Target, a CHAD domain-containing protein from Alphaproteobacteria: MPYTAYVGVILDLAVTIHGWISALAPLDKSRRRRVTRYATAIADTLARAAEALYEIERQPDDRHAARRAAREFGRITGYVENMVGVLEHHLDGRKLAGVKRRLERLDASAPRSDGLQTAADRRIDRLIAAEGYFRALADGLEP

Starting minibinder: MSEFEKKAEAFFESVNDDYYLEYGGDFSKVTFKDFDDQFYFRFGPDPELAKRYFKLYLEKRNA

All structures here are computed, and every effect comes from comparing predicted interfaces rather than from measurement.

## Design 1

The starting binder receives Y to T at position 23, D to Q at 36 and F to E at 41. Y23 has no steady target contact, D36 forms a salt bridge with target R94, and F41 packs against target L13, T16, W20, G98, V99 and R102.

The substitutions are predicted to destabilize the complex severely, leaving no reliable binding mode. A charge in F41's largely nonpolar pocket is the likeliest cause, though it is not tested alone. The start remains the running best.

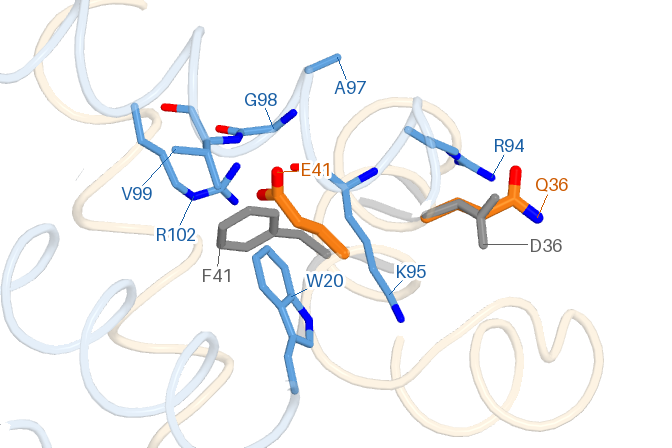
F to E at 41 and D to Q at 36, laid onto the earlier pose near target W20, R94 and V99, with old side chains gray, new ones orange and target residues blue. Only one of the repeated predictions is pictured each time, with dashes for its possible hydrogen bonds; only those that persist from model to model count as bonds in the text.

## Design 2

Two neighbors on the binder's first helix change: D to S at position 17 and D to N at 18. D17 lies against target A5 and G8 and pairs with R123, while D18 pairs with target R102.

This design is predicted to bind better and becomes the running best. S17 keeps the packing, N18 hydrogen-bonds to target D12, R102 and the R105 backbone contact region, and binder Q38 gains a hydrogen bond to D12. Removing negative charge near that acidic target residue may outweigh the lost salt bridges.

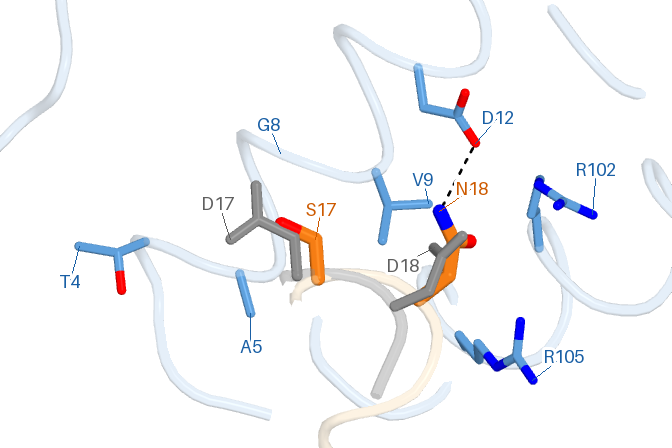
D to S at 17 and D to N at 18, with target A5, G8, D12, R102 and R105.

## Design 3

The substitutions are E to N at position 9, S to F at 14 and Q to E at 38. E9 makes no lasting contact, S14 rests on target D12, and Q38 hydrogen-bonds to target D12 and R102.

Together they are predicted to stabilize the complex, and all three enter the running best. N9 stays uninvolved, F14 covers target L11, D12 and V15, and E38 forms salt bridges with target R101, R102 and R105. Added burial and charge pairing probably compensate for E38 lying near D12 and for binder R42 losing its salt bridge to that residue.

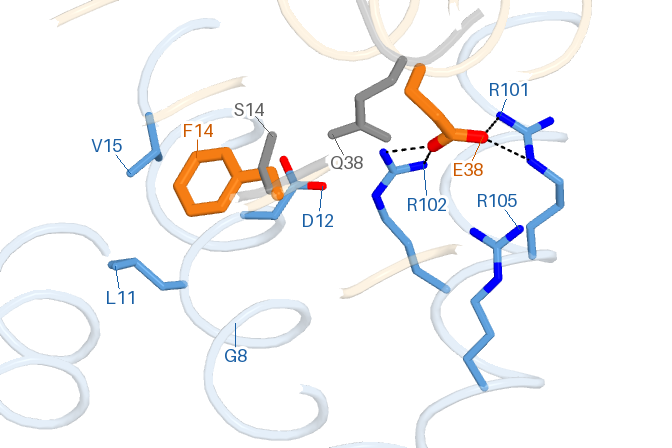
Q to E at 38 and S to F at 14, with target L11, D12, V15, R101, R102 and R105.

## Design 4

The only substitution is R to M at position 42, where the arginine packs against target V15.

It is predicted to be highly damaging. M42 still touches V15, but binder D36 loses a backbone hydrogen bond with target R94, and binder E38 loses its pairing with target R105. The positive charge may help seat the second helix near target D12, although the local contacts do not explain so large an effect.

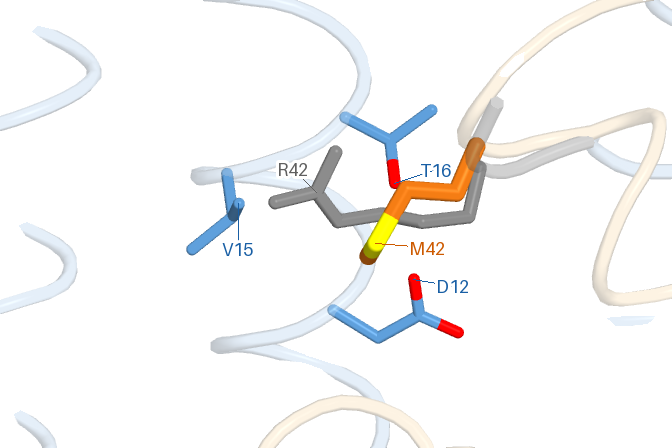
R to M at 42, with target D12, V15 and T16.

## Design 5

Next come N to Y at position 18 and D to N at 36. N18 hydrogen-bonds to target D12 and R105, and D36 holds target R94 through a salt bridge and a backbone hydrogen bond.

The pair is predicted to bind much worse. Y18 packs on target V9 and R105 but gives up D12, N36 only grazes R94, and binder F14 slips off target L11 and V15. Either a bulky ring at a polar site or the missing charge could be responsible.

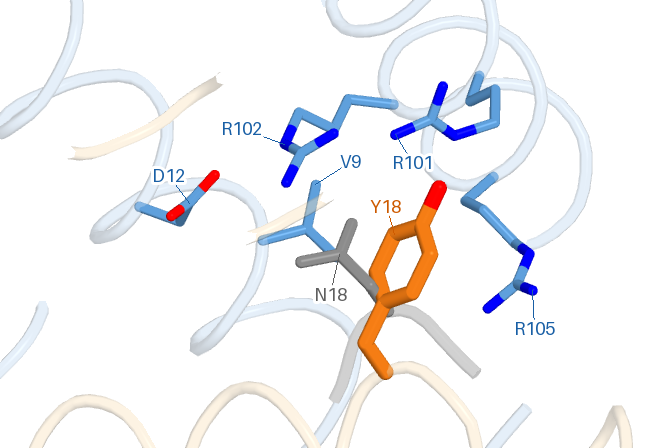
N to Y at 18, with target V9, D12, R102 and R105.

## Design 6

This design makes one substitution, S to A at position 17, where the serine sits against target A5 and G8.

Alanine is predicted to be advantageous and joins the running best. It keeps that packing, while binder Y20 gains a hydrogen bond to the backbone of target M1 and binder L21 regains contact with target A5 and V9. A small, nonpolar, helix-favoring residue plausibly lets the helices fit closely.

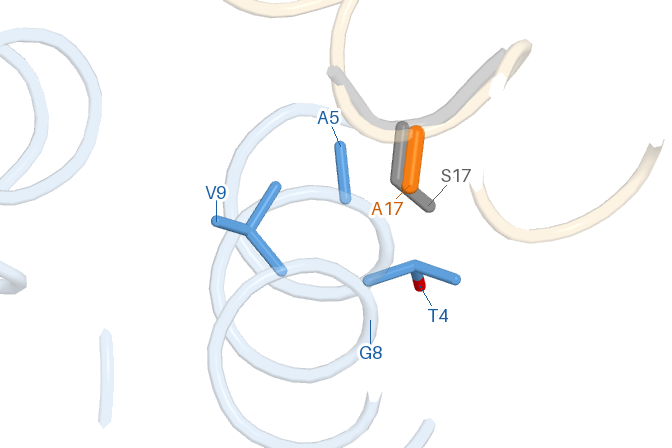
S to A at 17, with target T4, A5, G8 and V9.

## Design 7

Y to F at position 20 is combined with D to H at 36. Y20 packs on target M1, P2 and A5 and hydrogen-bonds to the M1 backbone, while D36 pairs with target R94.

The design is predicted to bind worse. F20 retains P2 and A5 but loses M1, and H36 hardly reaches R94. Each substitution removes a polar anchor, so both may contribute.

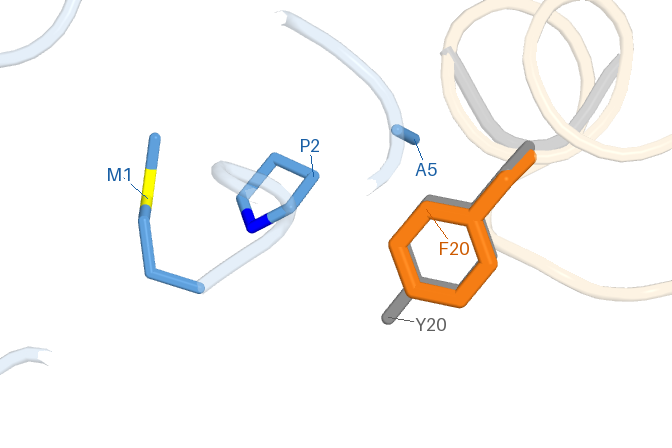
Y to F at 20, with target M1, P2 and A5.

## Design 8

The binder takes E to D at position 13 and R to L at 42. E13 forms a salt bridge with target R126, and R42 now only brushes target V15 and T16.

A large destabilization is predicted, with no dependable placement of the binder. Aspartate may be too short to reach R126, but design 4 suggests that losing the arginine could be enough.

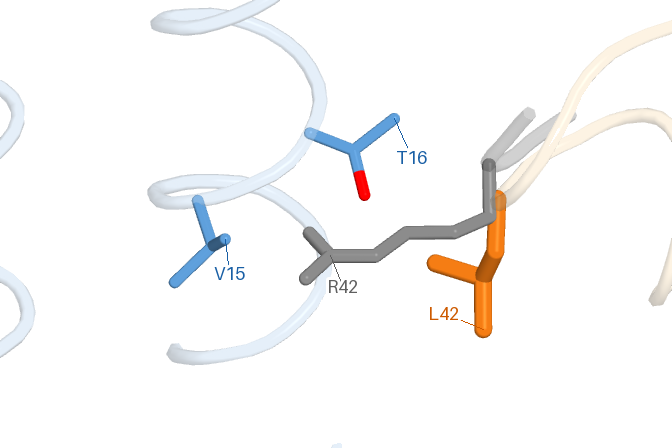
R to L at 42, with target V15 and T16.

## Design 9

L to Y at position 56 alters the binder's third helix, at a residue with no steady target contact.

The substitution is predicted to destabilize the complex. Y56 also stays off the target, yet the Y20 and L21 contacts gained in design 6 disappear. The larger ring may disturb the binder's own packing and shift its first helix.

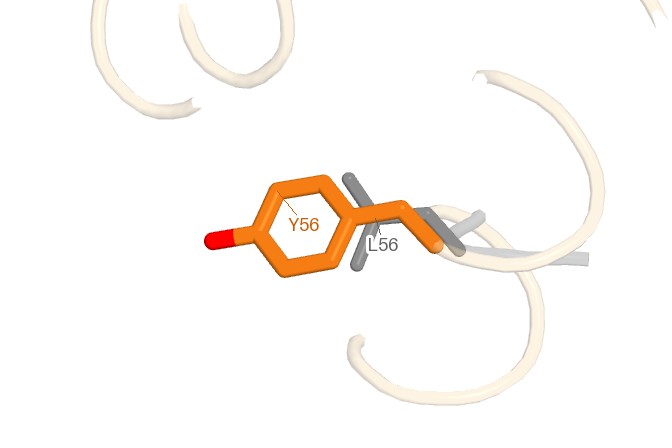
L to Y at 56, with no target residue close enough to be drawn.

## Design 10

Two charges change, through E to K at position 22 and Y to E at 40. E22 pairs with target R105, while Y40 hydrogen-bonds to target D92 and packs on D92, R94 and K95.

The result is predicted to bind far worse, and its position on the target is uncertain. Both substitutions could bring like charges together, K22 with R105 and E40 with D92, and the ring's packing is removed as well.

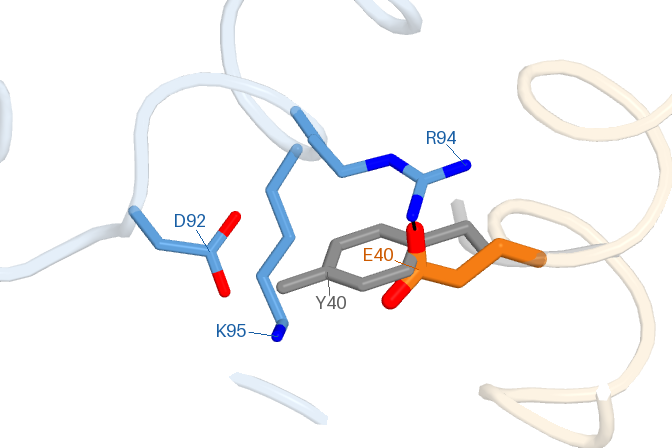
Y to E at 40, with target D92, R94 and K95.

## Design 11

Here the substitutions are E to L at position 13 and L to F at 21. E13 pairs with target R126, and L21 packs against target A5, V9, R105 and S109.

They are predicted to be tolerated, with no clear gain, so the running best is unchanged. L13 makes no steady contact, and F21 lies against target P2, A5 and S109. The R126 salt bridge appears dispensable, unless the new ring offsets its loss.

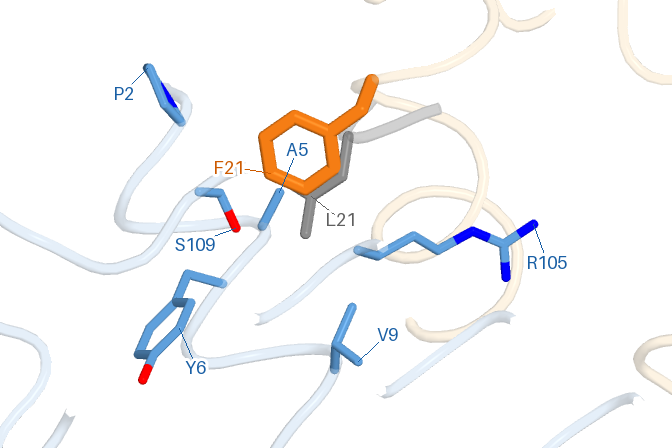
L to F at 21, with target P2, A5, V9, R105 and S109.

## Design 12

Tyrosine enters twice, as F to Y at position 14 and L to Y at 21. F14 covers target L11, D12 and V15, and L21 sits by target A5, V9, R105 and S109.

This combination is predicted to be severely damaging, and no trustworthy complex emerges. Since position 21 accepts phenylalanine, the problem may be burying a hydroxyl at either site.

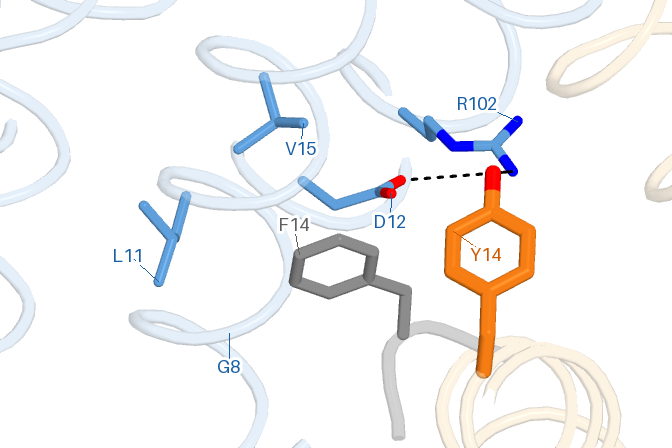
F to Y at 14, with target G8, L11, D12, V15 and R102.

## Design 13

The design carries N to R at position 18, L to D at 21 and Y to F at 40. N18 bonds to target D12 and R105, L21 packs around target A5 and V9, and Y40 hydrogen-bonds to target D92.

Binding is predicted to be much worse, with the arrangement unresolved. R18 would crowd the target's arginines, D21 would put charge on a nonpolar patch, and F40 lacks the bonding hydroxyl. Their effects cannot be separated.

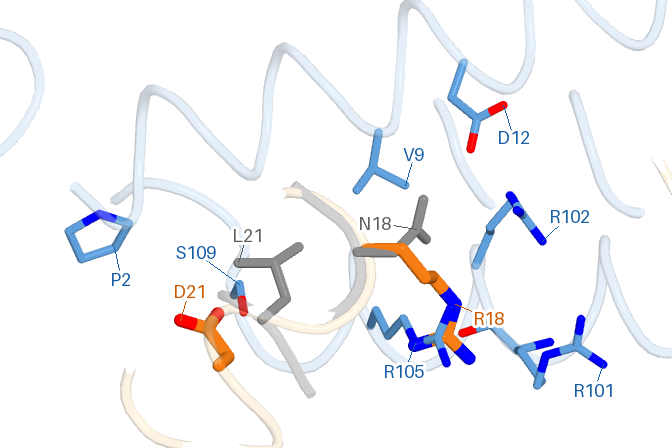
L to D at 21 and N to R at 18, laid onto the earlier pose near target V9, D12, R102 and R105.

## Design 14

E to D at position 22 accompanies G to F at 44. E22 packs and pairs with target R105, and G44, in a binder loop, makes only glancing contact with target K95.

The complex is predicted to be greatly destabilized, and the binder finds no convincing placement. The shorter acid may miss R105, or the loop may need a backbone shape that favors glycine.

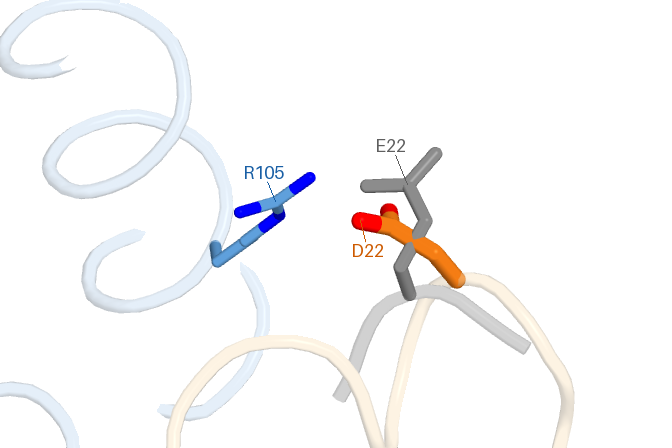
E to D at 22, laid onto the earlier pose beside target R105.

## Design 15

The substitutions are L to V at position 21, D to Q at 36 and F to Y at 41. L21 contacts target A5, V9, R105 and S109, D36 holds target R94, and F41 fills the pocket formed by target T16, W20, K95, G98, V99 and R102.

The three are predicted to be very damaging, leaving the binding mode undefined. Valine's shorter reach, the lost charge and a hydroxyl in the pocket are all plausible causes.

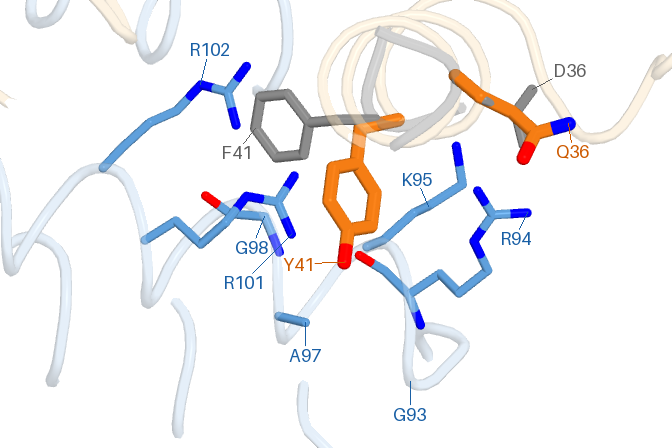
F to Y at 41 and D to Q at 36, laid onto the earlier pose near target R94, K95, G98 and R102.

## Design 16

R to F at position 42 is made alone, replacing a residue that lightly touches target V15 and T16.

Phenylalanine is predicted to bind far worse, with no reliable docking. As with methionine and leucine, a nonpolar side chain does not stand in for arginine. Its charge or its role within the binder probably matters more than its sparse contacts suggest.

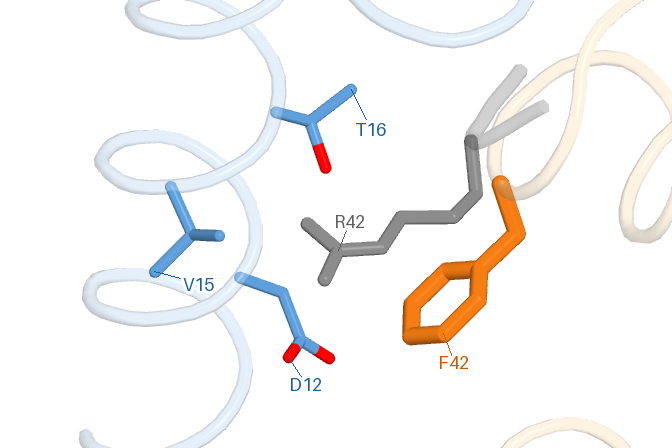
R to F at 42, with target D12, V15 and T16.

## Design 17

Adjacent residues change through D to Y at position 36 and D to E at 37. Both aspartates form salt bridges with target R94.

The pair is predicted to destabilize the complex. E37 reaches target R101 as well as R94, but Y36 scarcely touches R94, and binder Y20 loses its hydrogen bond to target M1. The added salt bridge apparently does not make up for these losses.

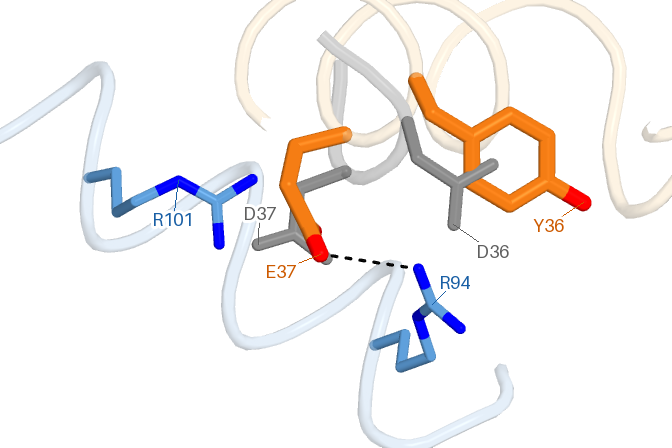
D to E at 37 and D to Y at 36, with target R94 and R101.

## Design 18

This design makes F to S at position 14 and F to W at 41. F14 lies over target L11, D12 and V15, and F41 occupies the pocket beside target W20 and V99.

Much worse binding is predicted, and the complex has no dependable geometry. Serine gives up nonpolar coverage, but the starting binder docks with S14, so suspicion falls more on tryptophan overfilling the pocket.

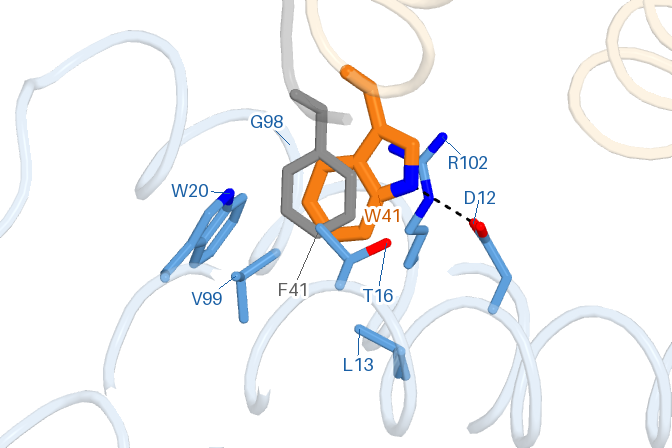
F to W at 41, with target L13, T16, W20, G98, V99 and R102.

## Design 19

The substitutions are E to K at position 13 and A to E at 17. E13 pairs with target R126, and A17 fits against target A5 and G8.

They are predicted to destabilize the complex strongly. E17 forms salt bridges with target R123 and R126, but K13 brings positive charge close to both. Binder F14, Y20 and L21 also lose contacts, suggesting that repulsion or the added bulk displaces the first helix.

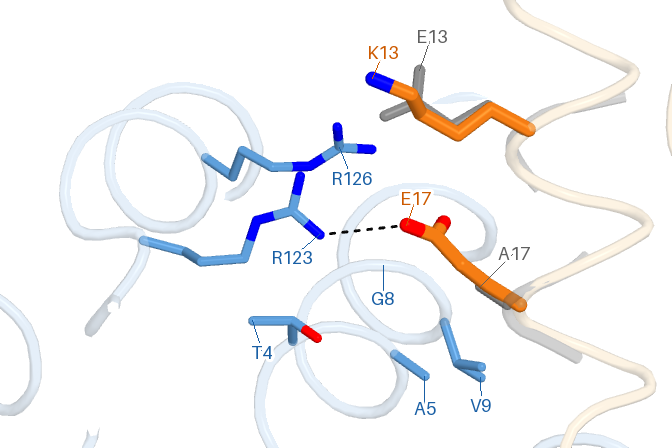
A to E at 17 and E to K at 13, with target A5, G8, R123 and R126.

## The overall best

Design 6 is the overall best and is predicted to bind far better than the start. It carries E to N at position 9, S to F at 14, D to A at 17, D to N at 18 and Q to E at 38.

Its sequence: MSEFEKKANAFFEFVNANYYLEYGGDFSKVTFKDFDDEFYFRFGPDPELAKRYFKLYLEKRNA

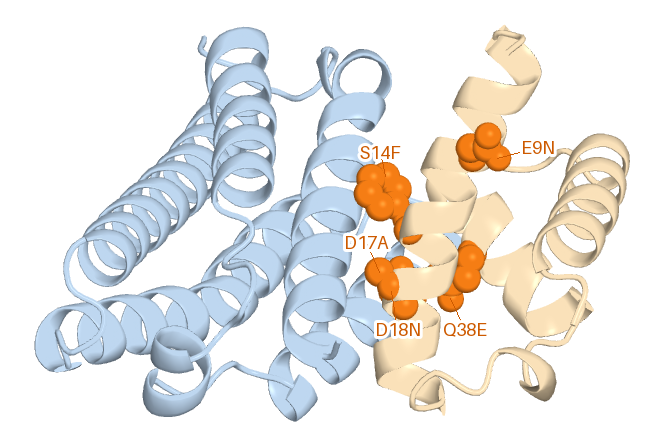
The whole final complex, with the target pale blue, the binder pale orange and side chains that differ from the start as orange spheres.

## What this target wants

On the binder's first helix, the predictions favor phenylalanine at 14 over target L11 and V15, alanine at 17 against target A5 and G8, and a neutral amide at 18 between target D12 and R105. Y20 anchors target M1, position 21 suits leucine or possibly phenylalanine, and E22 pairs with target R105. The salt bridge from E13 seems less essential.

On the second helix, they favor F41 in the pocket by target W20, Y40 against target D92, and acids at 36, 37 and 38 facing target R94, R101, R102 and R105. R42 is worth keeping despite its few contacts.

The predictions argue against nonpolar residues at 42, tyrosine at 56, large or charged residues at 17, and positive charges facing the target's arginines. Every design that replaces D36, Y40 or F41 also fares worse, although each carries other substitutions, so those preferences are less certain.